# A nanobody against a winged helix DNA-binding domain

The site on this winged helix DNA-binding domain-containing protein from Streptosporangiaceae posed a mixed chemical problem. Charged and polar side chains in a loop and its flanking helices lay beside strands bearing aromatic and aliphatic groups. A binder had to cover the nonpolar surface while replacing the hydrogen bonds that polar groups would otherwise make with water.

Target sequence: MSGSVAHPRMGIDAVIHPPIRFSVIAILSRHRNFEFGKMCDAVGISAAVLSKHMTSLEAAGYIQVQKGYVGRRPRTWLSITAPGADAFERHTAALLAISRGPS

Starting nanobody (VHH) sequence: QVQLQESGGGLVQAGGSLRLSCTTSGRTSILNVISWFRQAPGEEREFVGAINWINPSTYYADSVKGRFTISRDNAKNTFYLQMNSLKTEDTAVYYCAASQGFSLTADERKYDYWGQGTQVTVSS

Residues are numbered sequentially along each chain, not by an antibody scheme. All structures and effects on binding were computed, not measured. The starting design could not be placed reliably on the target, and it served as the best design so far until a candidate outranked it.

## CDR1, CDR3 and the CDR2 contact with target R32

The first candidate combined S29L in CDR1 with S103K in CDR3 and was predicted to be deleterious. Two small hydroxyl side chains gave way to a hydrophobic one and a long cationic one. No dependable binding geometry emerged before or after, so contacts could not explain the result. Both serines stayed.

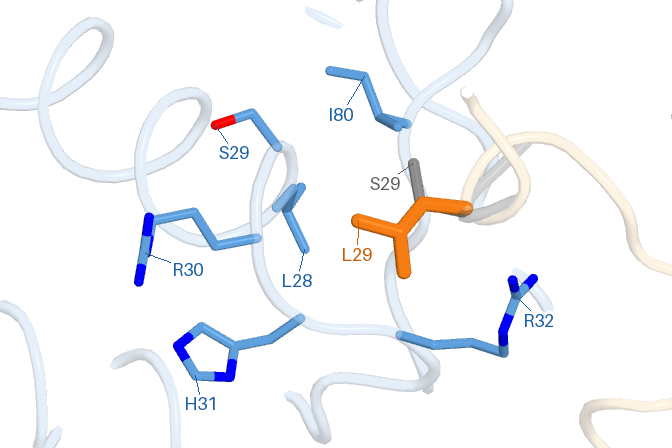
S29L near target L28, S29, R30, H31, R32 and I80, with the old binder laid onto the new pose, the old side chain gray, the new one orange and target residues blue. Here and below, any dashes link polar atoms that lie close in one sampled model; some don't hold up in repeat predictions, and the text doesn't count them.

W53Y and I54D, adjacent in CDR2, were together expected to enhance affinity. A defined complex now appeared, in which binder Y53 rested against target R32, while D54 lay against target H31 and R32 and hydrogen-bonded to the R32 backbone. A carboxylate plausibly suited this basic, polar loop better than isoleucine had, although neither change was tested alone. Both were carried forward.

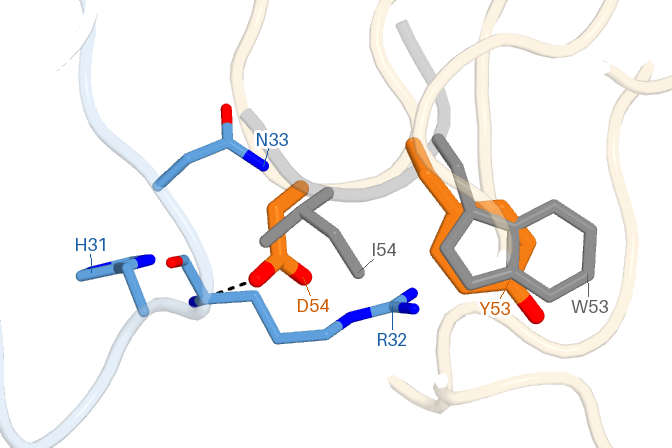
W53Y and I54D beside target H31, R32 and N33.

## The target's Y69 strand and R32 loop

In CDR3, S103V with L104I was predicted to be strongly deleterious. Binder S103 had touched target Y69 and hydrogen-bonded to its backbone. L104 had made main-chain hydrogen bonds with target Y69 and G71, its side chain resting on V70. The candidate had no reliable pose. Valine removed a hydroxyl, and both new residues branch close to the backbone, which may have disturbed the pairing. Neither was kept.

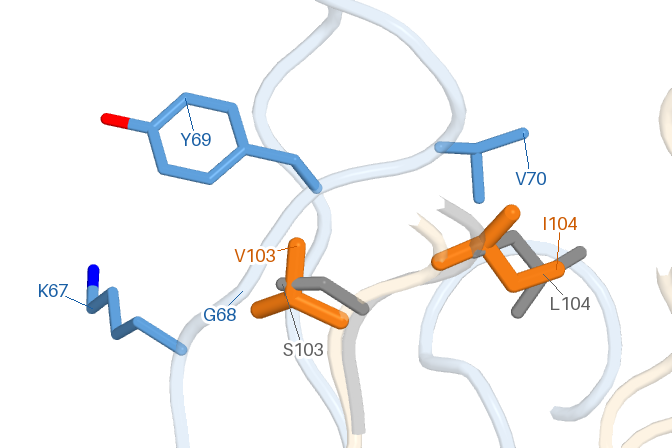
S103V and L104I, overlaid on the earlier pose, with target K67, G68, Y69 and V70.

The CDR2 change Y53Q was predicted to be neutral. Glutamine replaced the ring's packing against target R32 with a hydrogen bond to that residue, while the backbone of binder T28 lost its own bond to R32. The gain and losses may have roughly cancelled, and Y53 remained.

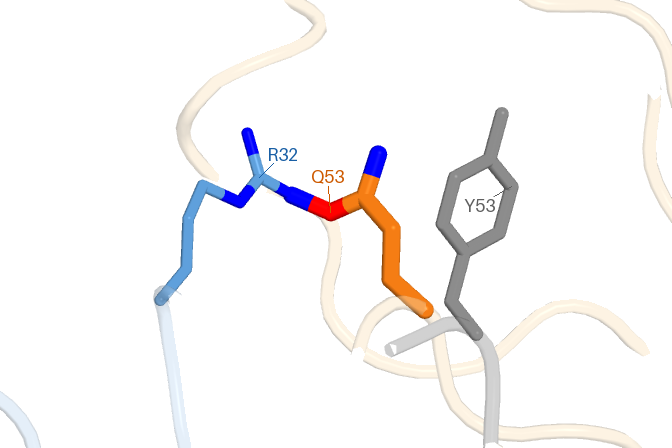
Y53Q next to target R32.

L104F, in CDR3, was expected to reduce affinity. Leucine had covered target V70 while its backbone paired with Y69 and G71, but with phenylalanine the binding geometry became uncertain. Hydrophobicity alone was apparently insufficient, perhaps because a rigid ring fitted poorly where the two backbones met. Leucine was retained.

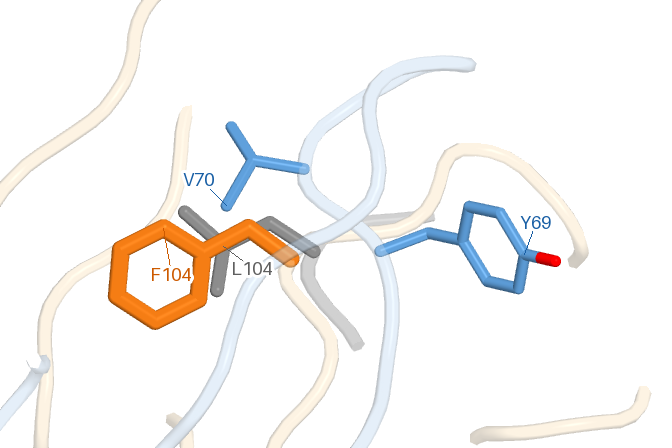
L104F with target Y69 and V70.

At the far end of CDR2, Y59F was predicted to have a neutral effect. Phenylalanine lay against target V70 and G71 just as tyrosine had, suggesting that the ring made this contact and the hydroxyl added little. The best design so far kept Y59.

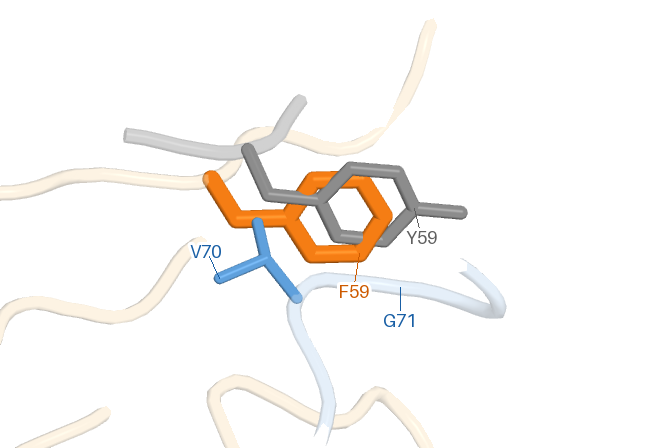
Y59F alongside target V70 and G71.

## The surface around target N33 and W77, and nearby R32

Changing two CDR3 neighbours, F102I and S103R, was expected to reduce affinity sharply. Binder F102 had sat against target N33, Q66 and W77, next to the hydrogen bond from S103 to the target Y69 backbone. No trustworthy complex was modelled afterwards. Either the branched isoleucine or the much longer, charged arginine could have been responsible, and both were dropped.

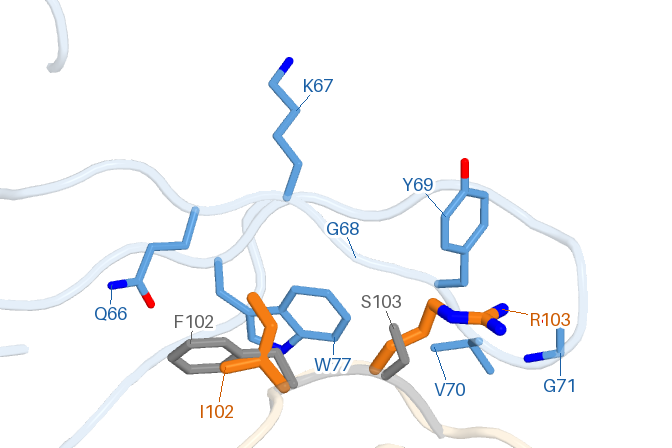
F102I and S103R, overlaid on the earlier pose, with target Q66, K67, G68, Y69, V70, G71 and W77.

N52Y in CDR2, paired with L104V in CDR3, was predicted to be highly deleterious. Binder N52 had only grazed target N33 and W77, whereas L104 had engaged Y69, V70 and G71. The candidate could not be positioned with confidence. Tyrosine may have crowded the first site, or valine may have been too short at the second. The pair was set aside.

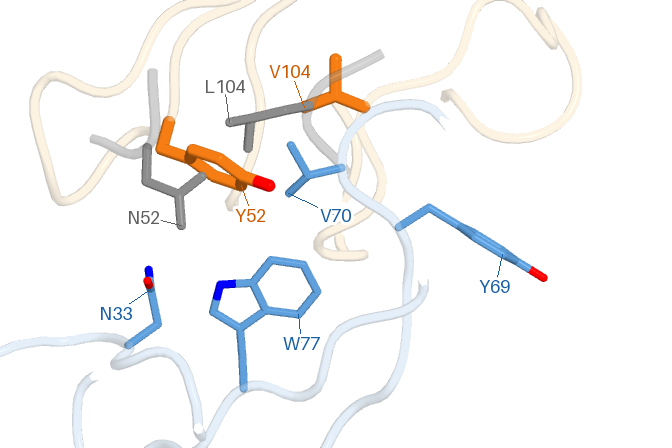
N52Y and L104V among target N33, Y69, V70 and W77.

I30D in CDR1 was expected to leave affinity essentially unchanged. Both isoleucine and aspartate made only glancing contact with target R32. Simply placing a negative charge near this arginine seemed to offer little, and I30 stayed.

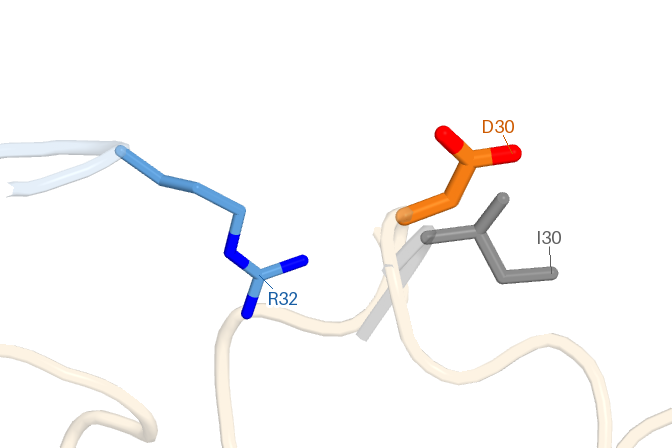
I30D near target R32.

The combination of Y53E in CDR2 and F102L in CDR3 was predicted to be beneficial. Leucine met the same target residues as phenylalanine, namely N33, Q66 and W77. Glutamate only brushed target R32, against which tyrosine had packed. Elsewhere, the binder P56 backbone gained a hydrogen bond to target K38, and the binder T28 backbone lost its bond to R32. These contacts did not clearly explain the gain or assign it to either change. The candidate became the best design so far.

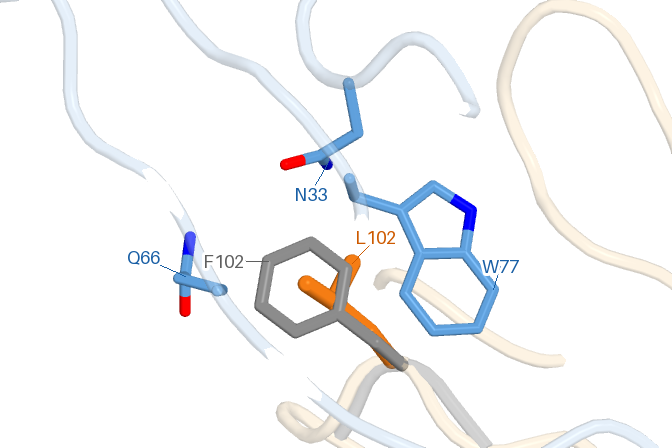
F102L against target N33, Q66 and W77.

## CDR2 and CDR3 across the target's loops

N55G, within CDR2, was expected to enhance affinity. Asparagine had leaned on target F34, whereas glycine made only light contact with H31 and N33. Binder P56 now packed against target F34 and K38, giving up its backbone hydrogen bond to K38, and binder S57 gained a hydrogen bond to target E35. Glycine allows backbone angles that other residues disfavor, so it may have let the loop seat these neighbours better. The change was carried forward.

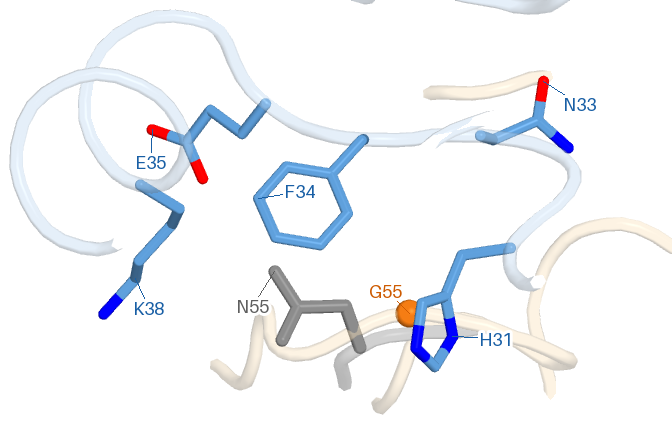
N55G with target H31, N33, F34, E35 and K38.

Y59S in CDR2 was predicted to be strongly deleterious. It removed the ring that had covered target V70 and G71, and the complex was no longer well defined. Since phenylalanine had been tolerated here, the ring appeared to matter far more than a hydroxyl. Y59 was kept.

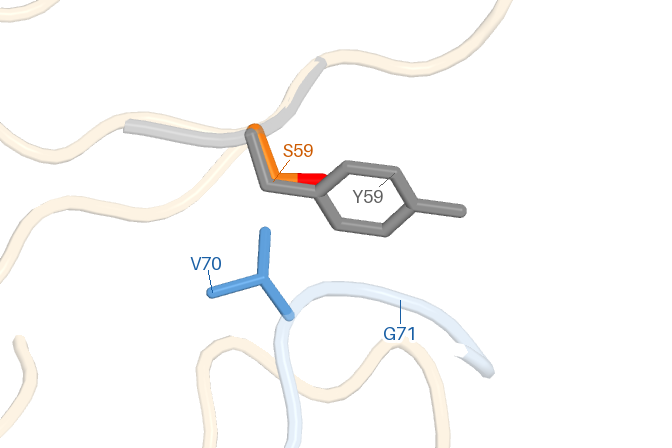
Y59S, overlaid on the earlier pose, with target V70 and G71.

A candidate carrying D54W in CDR2 and S103I in CDR3 was expected to reduce affinity greatly. Both original side chains had hydrogen-bonded to the target backbone, D54 at R32 and S103 at Y69. With larger hydrophobic residues in their places, no credible pose remained. Losing either bond could have been costly, but this candidate could not separate them. Neither change was adopted.

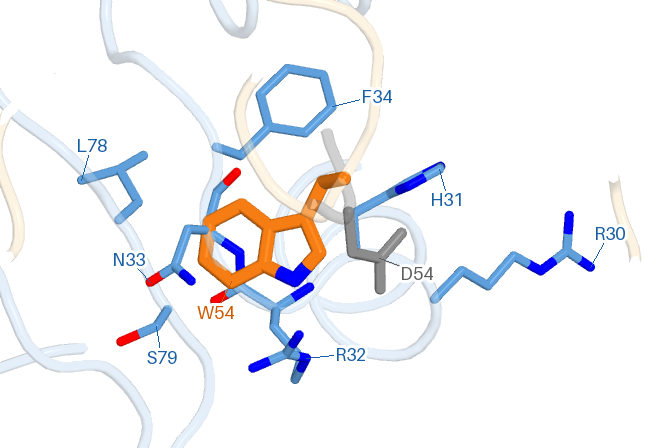
D54W, overlaid on the earlier pose, with target R30, H31, R32, N33, F34, L78 and S79.

The CDR3 change L104Y was predicted to be severely deleterious. Leucine's contact with target V70 and its backbone pairing with Y69 and G71 gave way to an uncertain placement. Together with L104F, this suggested that aromatic side chains fitted this position poorly, and L104 stayed.

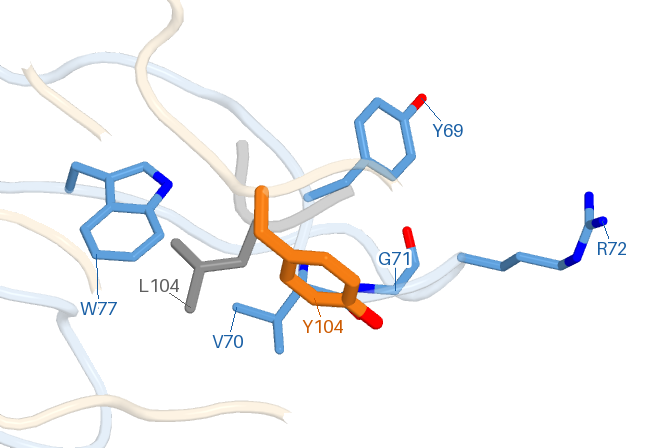
L104Y, overlaid on the earlier pose, with target Y69, V70, G71, R72 and W77.

## Polar contacts at target R32, N33 and Y69

N32D in CDR1 and P56T in CDR2 were jointly expected to reduce affinity. Binder residue 32 exchanged a hydrogen bond to target N33 for a salt bridge with target R32. Threonine made a backbone hydrogen bond to target K38 in place of proline's packing on F34 and K38. Binder E53 gained packing against R32, but the hydrogen bonds from D54 to the target R32 backbone and from S57 to target E35 disappeared. The new ion pair apparently did not repay the disruption along CDR2, and both changes were discarded.

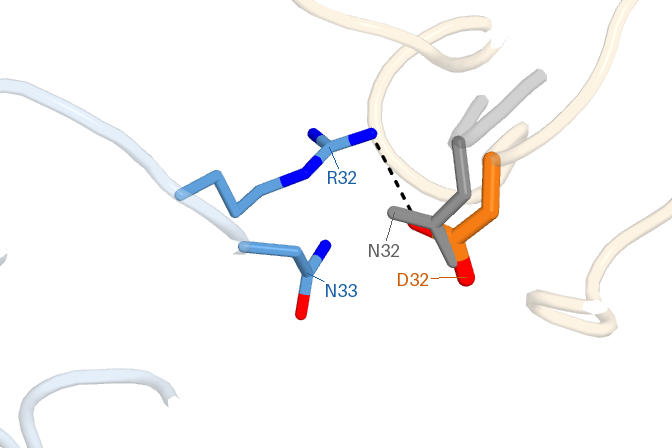
Binder N32D beside target R32 and N33.

On its own, S103I in CDR3 was predicted to be highly deleterious. Isoleucine could not reproduce the serine side chain's hydrogen bond to the target Y69 backbone, and the binder lost its defined placement. This change was thus sufficient for a large loss without D54W. Every candidate replacing S103 had fared worse, consistent with a need for a small polar residue, and serine remained.

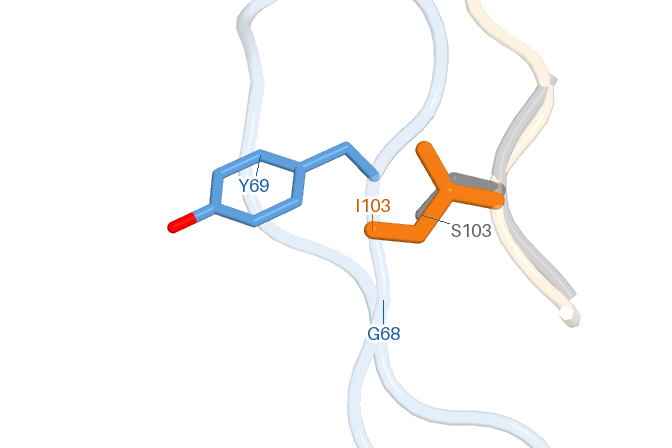
S103I, overlaid on the earlier pose, with target G68 and Y69.

E53Y, which returned tyrosine to this CDR2 position, was predicted to be beneficial. In the best design so far, E53 had come to form a salt bridge with target R32, whereas tyrosine only skimmed R32 and N33. However, binder D54 gained packing and a main-chain hydrogen bond with R32, and binder N52 gained a hydrogen bond to target W77. The benefit therefore seemed indirect, arising through better seating of the neighbours. It also hinted that F102L had driven the earlier paired gain, although CDR2 had since changed. Y53 was carried forward.

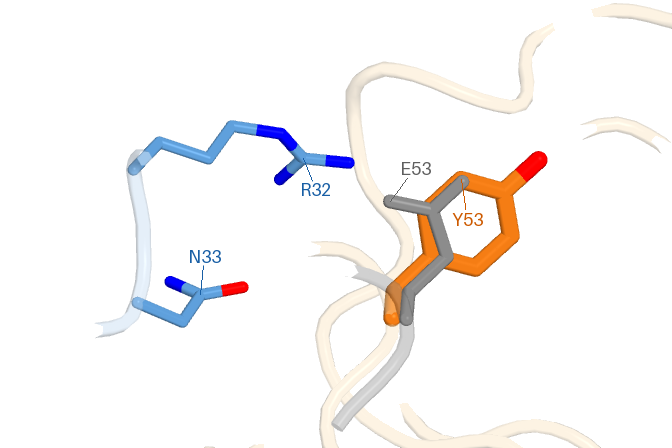
E53Y near target R32 and N33.

N32Q in CDR1 with D54F in CDR2 was expected to reduce affinity substantially. Binder N32 had hydrogen-bonded to target R32 and N33, while glutamine scarcely reached N33. D54 had made a salt bridge with target R32, contacted and hydrogen-bonded to H31, and bonded to the backbone of R32 and N33. Phenylalanine retained only packing and a main-chain bond with R32. Hydrogen bonds from the binder L31 backbone to target R32 and from framework K76 to the target R30 backbone were also lost. The weakened polar network probably explained the result, though the share of each change was unknown. Neither was kept.

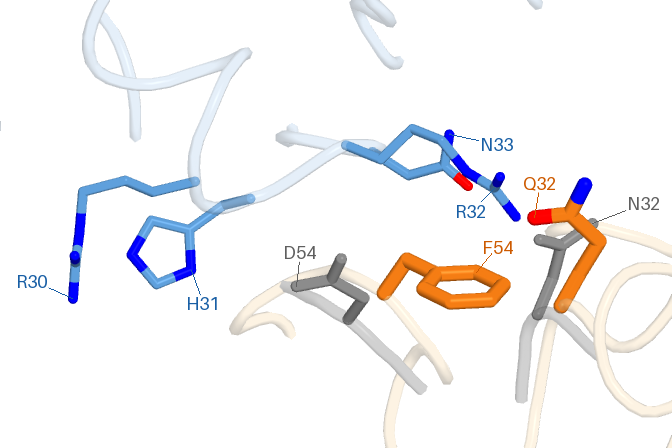
N32Q and D54F with target R30, H31, R32 and N33.

## The whole interface

The best design overall differed from the start by W53Y, I54D, N55G and F102L. It ranked far above the starting design, and its interface was predicted with confidence.

Final sequence: QVQLQESGGGLVQAGGSLRLSCTTSGRTSILNVISWFRQAPGEEREFVGAINYDGPSTYYADSVKGRFTISRDNAKNTFYLQMNSLKTEDTAVYYCAASQGLSLTADERKYDYWGQGTQVTVSS

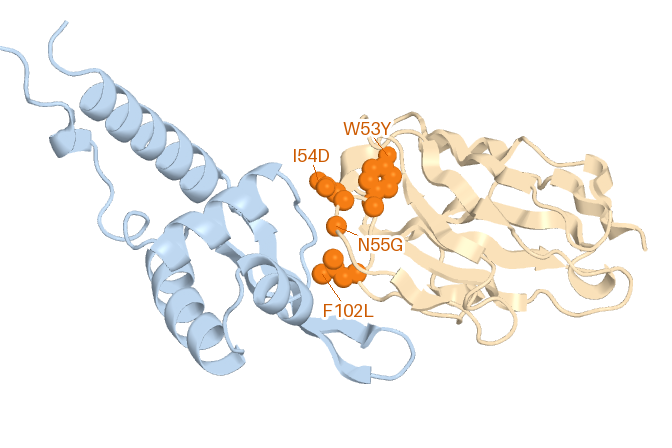
The whole final complex, with the target pale blue, the binder pale orange and side chains that differ from the start shown as orange spheres.

At the target's H31 to N33 loop, the predictions favored short polar side chains, with aspartate at binder position 54 and asparagine at 32, supported by CDR1 backbone bonds to target R32. They favored glycine at 55, with P56 against target F34 and K38 and S57 bonded to E35. Tyrosine was preferred to glutamate at 53, where glutamine had been tolerated earlier.

Along the target's strands, the predictions favored serine at binder position 103 for the Y69 backbone, leucine at 104 for V70, and an aromatic ring at 59 over V70 and G71. Leucine at 102 and asparagine at 52 suited the surface around target N33 and W77, although neither position was varied alone.

The predictions argued against larger residues at 103, aromatic rings at 104 and loss of the ring at 59. On the weaker evidence of paired changes, they also disfavored aromatics at 54 and β-branched residues at 104. An extra salt bridge to target R32 brought no predicted advantage when it came at the cost of the surrounding hydrogen bonds.